# Mutating a minibinder against a GntR family regulator

The target was a transcriptional regulator of the GntR family.

Target sequence: MSEMNVQPVARRPHLAEHIARSLSDEIASGRLRPGDRLPTEQFLSQNFGVSRNVVREGIATLRAQGLIQSRQGVGVFVSAAPQSEEPSTQRKPTSLLDGDNTIRNMFEVRAVLESQAAALAATHMTAHKLKMIQAAVLRMQYEGEPTLDTVNADLDFHRAVAAASGNDYLETMIRTVLEPMRALITMNFARRGPVFSNIPHAARGEHEELVQALTDRNAAAARQIMGQHIVIAASRFGYDIAFF

Starting binder: GVEEVRKELEKIKKDLKEIKERKRELEAEFLNGGDKKEIRKELEKLLAFLFRVMERLIKVMKDPDAGPFAERAERLFNRGYILIVQVYMLLAMV

Folding the sequences together gives this model.
């Protein structure tokens, strides 16, 4: 009785765990980004050489870990941030990002303030202000693994746009709202690495579109692009917000 | 070990509950016309404590023995995440 290795039913779970680890590695590496759709069960079954039931078990593991979420009739998507499915008992919140409306409300305020700041920045744009904004965009460009500096460059971009608005009250309000964002980004970088640290890379096109609108002094376009950028950023954090 | 991870998570849970209660006390003091300088000082200390608790939680979540507690640790992380924002917003009001 000193040694007993009895695990007769673990053989199927071993295959499903392998699939879950493989997909988790793709998420951690950034090859599957928050909001990306996973390949179909049939594709995964064919490529892993396992039954579709085994794939479903691997997917269920990732869902339980909060790394992916299902949307009925649409597909399976990489989660913007770790979250778990709602527990079956009493609907006690276990979602990583839906405990209350605090963070959603913060993103909503950002959308209002920063979109207006972008419009004003376009109107008051100078060569110096534009260079400061462009420098932050360049720091967000990288190959390989992101650093904390490249992740913080996104916040520096938003601060530079606010500074360029020419309205000191607006800049001060935006800086205040961005302060907790720096803390949240730093913690996500420390905890998860690639999944959360890919935000500046995933947003590159949005930043470039905004820079073009600022260069063109197109206030209406700058407003819309920045507002939509914040909506997308919120979605990557797991929050759906409106911007009108 | 596993028991050490469990005990640390319980301590972290208790610390987060204490932080939430202290934040609510300071908010009540502010709304009742308390000394803004003292309230701000206490909120800054509370935020520093919250960051240290979250650092401990991140360390636990990376522990090889944390697997059995993954869901519990995720819930605590979210609670601390929200508290960070709430304390910052209260600081901005004070």
């Amino acid at each position: 009785m000193s040694e007993m290795n009895v695990q007769p039913v673990a053989r199927r779970p071993h295959l499903a765990e392998h699939i879950a680890r493989s997909l988790s590695d793709e998420i951690a590496s950034g090859r599957l980004r928050p909001g990306d759709r996973l390949p179909t069960e049939q594709f995964l079954s064919q490529n892993f050489g396992v039954s579709r039931n085994v794939v479903r078990e691997g997917i269920a593991t990732l869902r339980a870990q909060g790394l992916i979420q299902s949307r009925q009739g649409v597909g399976v998507f990489v989660s913007a941030a770790p979250q778990s499915e709602e527990p079956s008992t009493q609907r006690k919140p276990t979602s990583l990002l839906d405990g209350d409306n605090t963070i959603r409300n913060m993103f909503e305020v950002r959308a209002v303030l920063e979109s207006q700041a972008a419009a004003l920045a376009a109107t008051h744009m100078t060569a110096h202000k534009l260079k400061m904004i462009q420098a932050a965009v360049l720091r967000m460009q990288y190959e390989g693994e992101p650093t904390l500096d490249t992740v913080n460059a996104d916040l520096d971009f938003h601060r530079a746009v606010a500074a360029a608005s020419g309205n000191d009250y607006l800049e001060t309000m935006i800086r205040t709202v961005l302060e907790p964002m720096r803390a949240l980004i730093t913690m996500n970088f420390a905890r998860r690495g690639p999944v959360f640290s890919n935000i500046p890379h995933a947003a590159r096109g949005e930043h470039e579109e905004l820079v073009q609108a600022l260069t063109d002094r197109n206030a209406a376009a700058a407003r819309q692009i920045m507002g939509q950028h914040i909506v997308i950023a919120a979605s990557r954090f797991g929050y759906d917000i409106a911007f009108f | 070990g596993v028991e050490e991870v469990r005990k640390e998570l319980e301590k972290i849970k208790k610390d987060l509950k204490e932080i939430k209660e202290r934040k609510r006390e300071l908010e009540a003091e502010f709304l009742n016309g308390g000394d803004k300088k003292e309230i701000r000082k206490e909120l800054e200390k509370l935020l520093a404590f919250l960051f240290r608790v979250m650092e401990r939680l991140i360390k636990v979540m990376k522990d090889p023995d944390a697997g059995p507690f993954a869901e519990r640790a995720e819930r605590l992380f979210n609670r601390g995440y929200i508290l960070i924002v709430q304390v910052y917003m209260l600081l901005a009001m004070v």

All structures and binding effects below were predicted, so they are presumably sensible estimates, but none was measured.

## N78K/Y81F

Binder N78 had no steady contact, while Y81 lay against target I103, L184 and N188 and hydrogen-bonded to N188. The calculation disfavored this mutant relative to the starting design, which remained the incumbent. No reliable pose emerged. Phenylalanine lacks tyrosine's hydroxyl, so losing the N188 bond was a plausible cause.

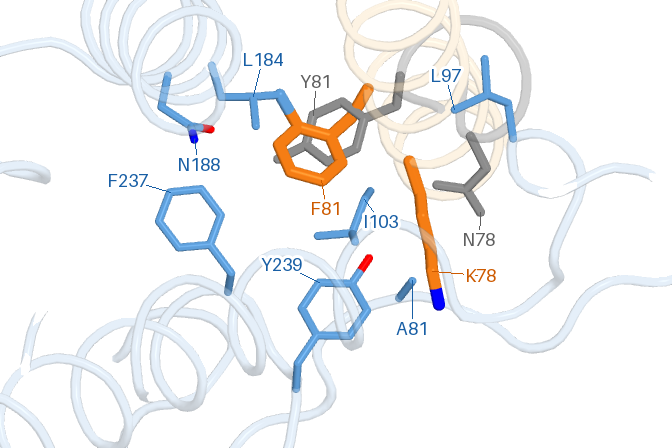
Y81F and N78K with target residues including I103, L184, N188 and Y239; old side chains are gray, new ones orange and target residues blue. In every panel, a dashed line is a polar contact in that particular model; the discussion ignores those that don't recur across predictions.

## E71V/V85L

Binder E71 made no lasting contact, and V85 nestled among target T102, I103, M106 and L184. Predicted binding was weaker, and the binder's placement became uncertain. Leucine is also hydrophobic, but its extra length may have fitted this patch poorly.

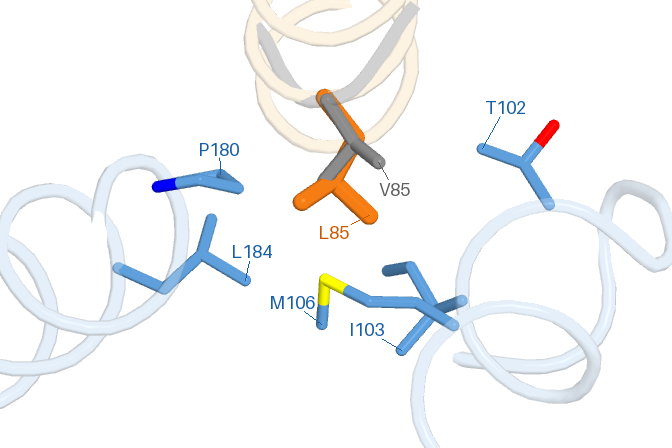
V85L laid onto the earlier pose, with target T102, I103, M106 and L184.

## I58N/R75N

Binder I58 touched target M187, A190 and R191; R75 had no regular partner. The mutant was a poorer predicted binder and could not be placed reliably. A polar amide at 58 probably suited methionine, alanine and arginine's aliphatic stem less well than isoleucine did.

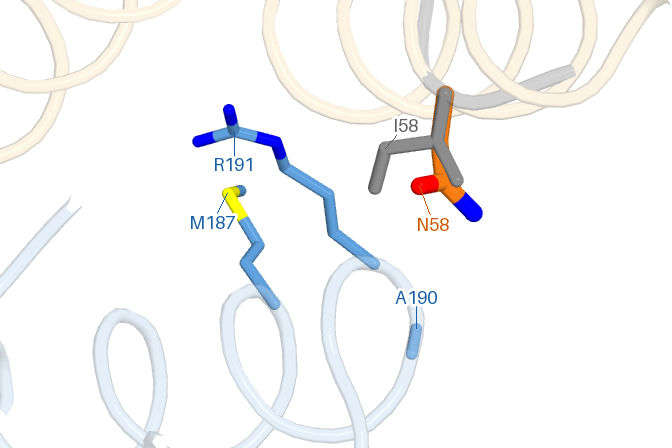
I58N overlaid on the earlier pose, with target M187, A190 and R191.

## E74H/V85L

Binder E74 formed a salt bridge with target R191, and V85 occupied the patch around M106. Computed binding went down, again without a dependable pose. Histidine removed the negative charge facing R191, but V85L had already appeared in a disfavored mutant, so either could have been responsible.

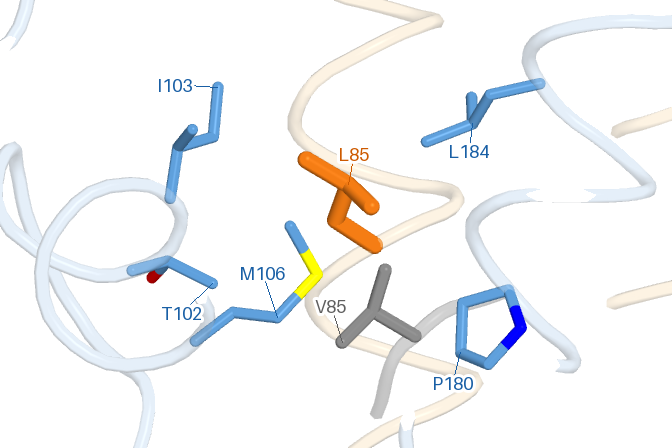
V85L with target T102, I103, M106, P180 and L184.

## M61F/N78K

Binder M61 rested on target R191, while N78 lacked a steady partner. Predicted binding was about unchanged, and the incumbent stayed. In a shifted pose, F61 still met R191 and K78 grazed target Y239. Binder E27 and L31 reached target L96, while V85 lost target L184. Since N78K was tolerated here, Y81F became the likelier culprit in the first mutant.

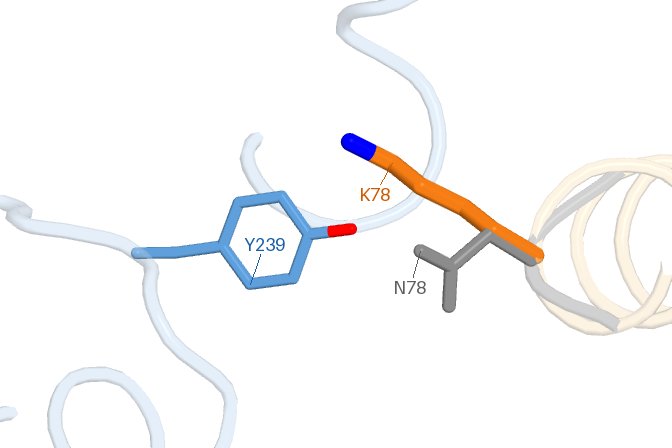
N78K beside target Y239, with the old binder laid onto the new pose.

## F77Y/A92Y

Binder F77 leaned on target M187 and R191, and A92 just brushed target T176. This pair was predicted to diminish binding and gave no trustworthy pose. A bulky ring at 92 may have crowded the target, although the mutations were not separated.

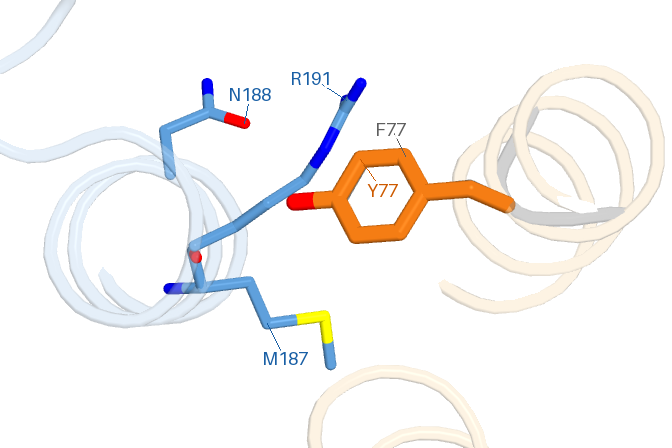
F77Y laid onto the earlier pose, with target M187, N188 and R191.

## M61F/F77Y

Binder M61 and F77 both contacted target R191, and F77 also touched M187. The calculation favored this mutant, which became the incumbent. Both rings kept those contacts, and Y77 added a hydrogen bond to target N188. The pose shifted, and binder F51 lost target M187. The hydroxyl probably helped by adding a polar anchor without sacrificing aromatic packing, though F61 may have contributed. This also pointed to A92Y as the previous mutant's liability.

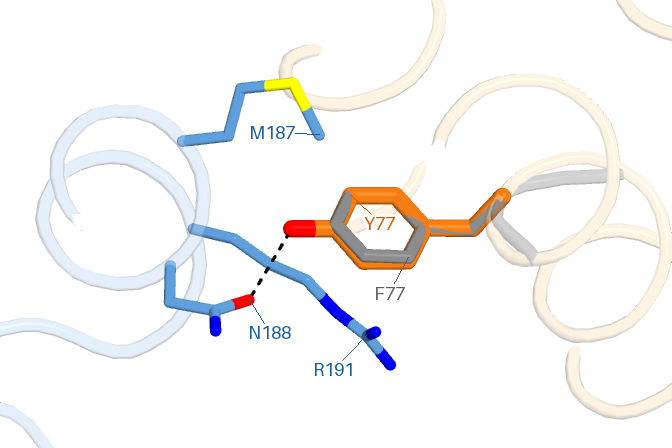
F77Y with target M187, N188 and R191, the old binder superposed on the new pose.

## Y81W/Y88K

In the new incumbent, Y81 touched target I103, L184 and M187 and hydrogen-bonded to N188, while Y88 covered target E179 and P180. Computed binding fell sharply, and no convincing pose remained. Tryptophan may have been too large to preserve the N188 bond. Lysine could in principle pair with E179, but it gave up the ring against P180.

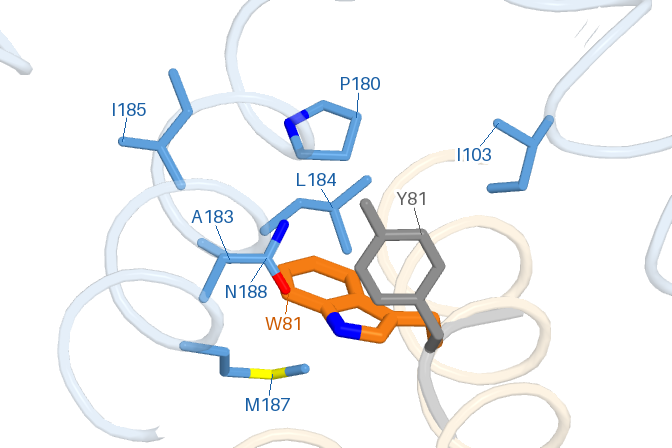
Y81W overlaid on the earlier pose, with target residues including I103, L184, M187 and N188.

## F61E/I82Y

Binder F61 lay on target R191, and I82 touched target T102. Predicted binding was much weaker. E61 formed a salt bridge with R191 and Y82 met target I103, but the pose moved. Binder Y77 and Y81 lost their hydrogen bonds to target N188, and Q86 lost its bond to T102. Those losses apparently outweighed the new charge pair.

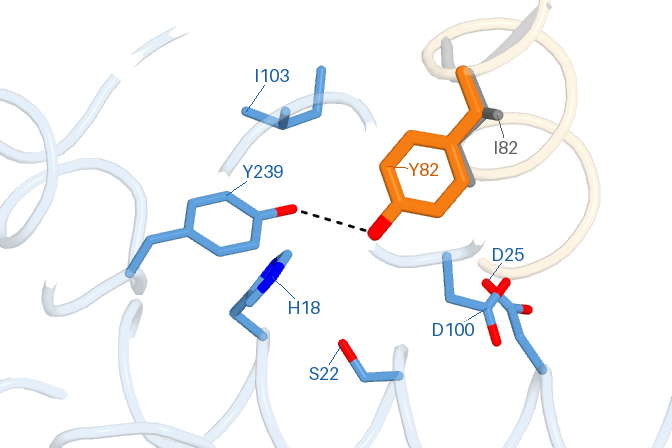
I82Y with target residues including D100, I103 and Y239, the old binder laid onto the new pose.

## K13N/E71Q

Neither binder K13 nor E71 had a steady target contact. The calculation was essentially indifferent to this mutant, so it was not kept. The pose shifted, but neither new side chain engaged the target, which probably explained the lack of effect.

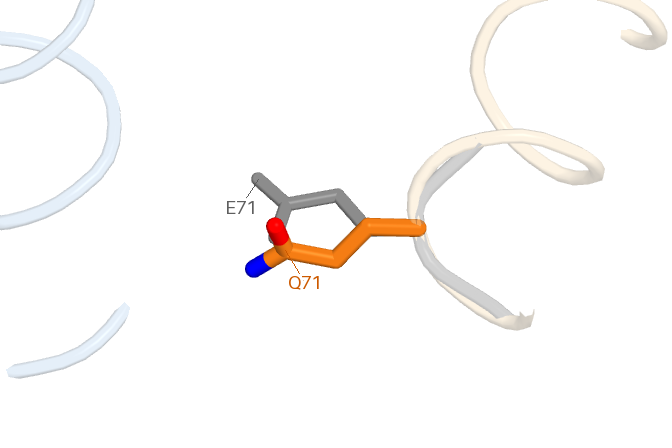
E71Q, with the old binder laid onto the new pose and no target residue near enough to draw.

## R72V/E74M

Binder R72 had no stable partner, whereas E74 paired with target R191. The result was a far poorer predicted binder with no well-defined placement. Methionine cannot form the salt bridge, a likely cost, although valine at 72 might also have destabilized the binder's helix.

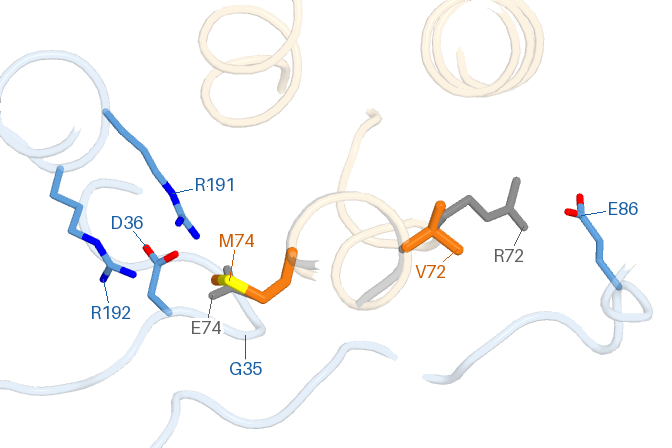
E74M and R72V laid onto the earlier pose, with target residues including R191 and R192.

## E74G/Q86R

Binder E74 supplied the salt bridge to target R191, and Q86 hydrogen-bonded to target T102. These mutations were predicted to diminish binding greatly and left the pose unresolved. Glycine removed the charge and tends to loosen helices, while arginine may have been too long for the T102 bond.

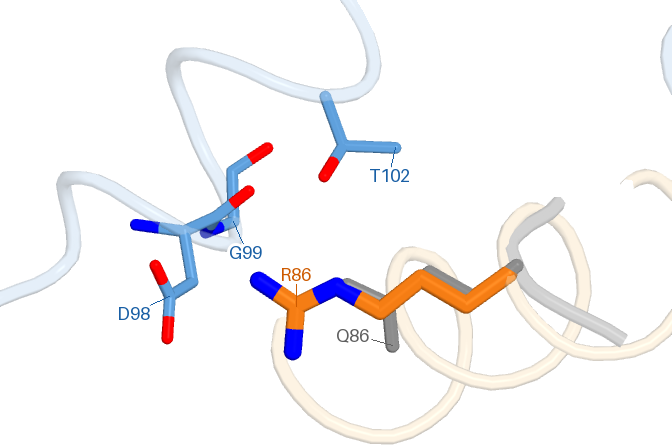
Q86R overlaid on the earlier pose, with target D98, G99 and T102.

## F51M/Y88W

Binder F51 touched target A183, and Y88 sat over target E179 and P180. The mutant was strongly disfavored by the calculation, which found no reliable arrangement. Both replacements could still offer nonpolar contact, so shape may have mattered at one or both positions.

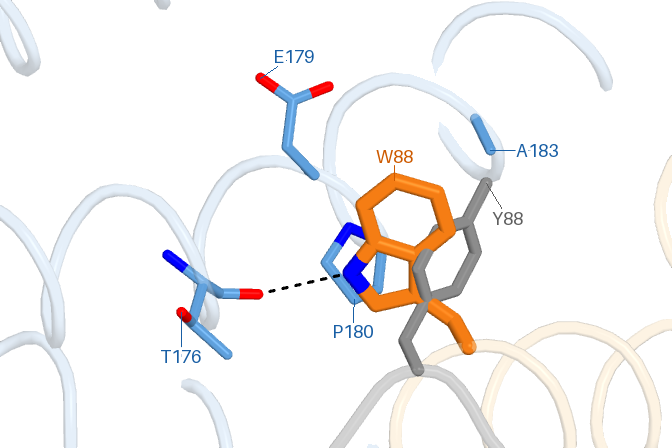
Y88W with target T176, E179, P180 and A183.

## L43I/Y81Q

Binder L43 made no steady target contact. Y81 touched target I103, L184 and M187 and hydrogen-bonded to N188. Predicted binding was much stronger, and this mutant became the incumbent.

I43 stayed off the interface. Q81 kept the L184 contact and the N188 bond but released I103 and M187. Elsewhere, binder K23 and Q86 gained hydrogen bonds to the backbone of target L97 and G99, respectively, and target I103 gained binder I82 while losing V85. A slimmer polar side chain at 81 may have let the binder settle against the target's loop, though an indirect effect of L43I could not be excluded.

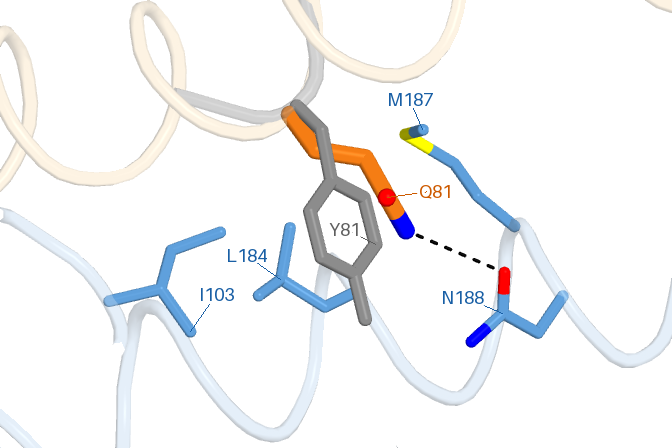
Y81Q with target I103, L184, M187 and N188, the old binder superposed on the new pose.

## Y77E/V85F

Binder Y77 now touched target M187 and R191 and hydrogen-bonded to N188 and the backbone of M187 and N188. V85 contacted target T102, M106, P180 and L184. Computed binding went down, so the incumbent stood.

E77 formed a salt bridge with R191 but lost tyrosine's hydrogen bonds and M187 contact. F85 additionally reached target I103 and M181, while binder I84 lost target L184. As with F61E/I82Y, pairing with R191 apparently did not repay lost bonds to N188.

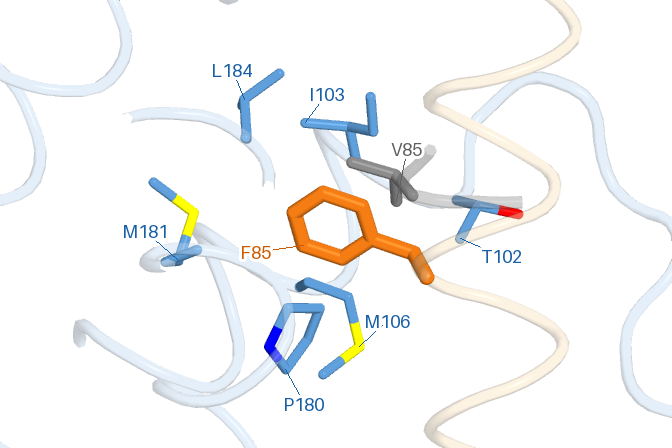
V85F with target T102, I103, M106, P180, M181 and L184.

## The resulting design

The best design carried L43I/M61F/F77Y/Y81Q. It was a far better predicted binder than the start, with a confidently modelled interface.

Final binder: GVEEVRKELEKIKKDLKEIKERKRELEAEFLNGGDKKEIRKEIEKLLAFLFRVMERLIKVFKDPDAGPFAERAERLYNRGQILIVQVYMLLAMV

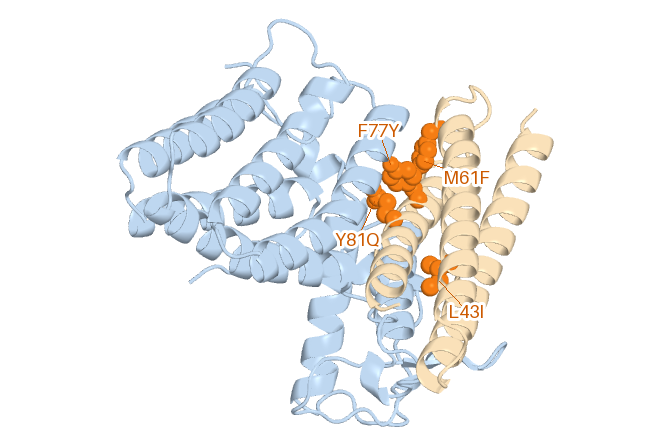
The final complex, with the target pale blue, the binder pale orange and side chains differing from the start as orange spheres.

## What the predictions favored

Along the target helix bearing M187, the predictions favored nonpolar packing from binder F51, M54, I58, F61 and I84, with Y88 over target P180. Binder Y77 and the slim, polar Q81 anchored target N188. An acidic side chain at binder 74 paired with target R191 and R192, and small, hydrophobic V85 fitted between target M106 and L184.

At the target's S95–G99 loop, binder K23, R24, E27 and Q86 supplied polar contacts, while L31, M89, L90 and M93 covered target L96 and L97. Most of these positions were never varied.

Disfavored mutants involved losing the charge at binder 74, putting asparagine at 58 or glutamate at 61 or 77, using phenylalanine or tryptophan at 81, enlarging 82, 85 or 92, or replacing F51, Q86 or Y88. Because mutations came in pairs, each warning was tentative, but overall the predictions favored preserving the hydrogen bonds to target N188 over adding bulk or further salt bridges to R191.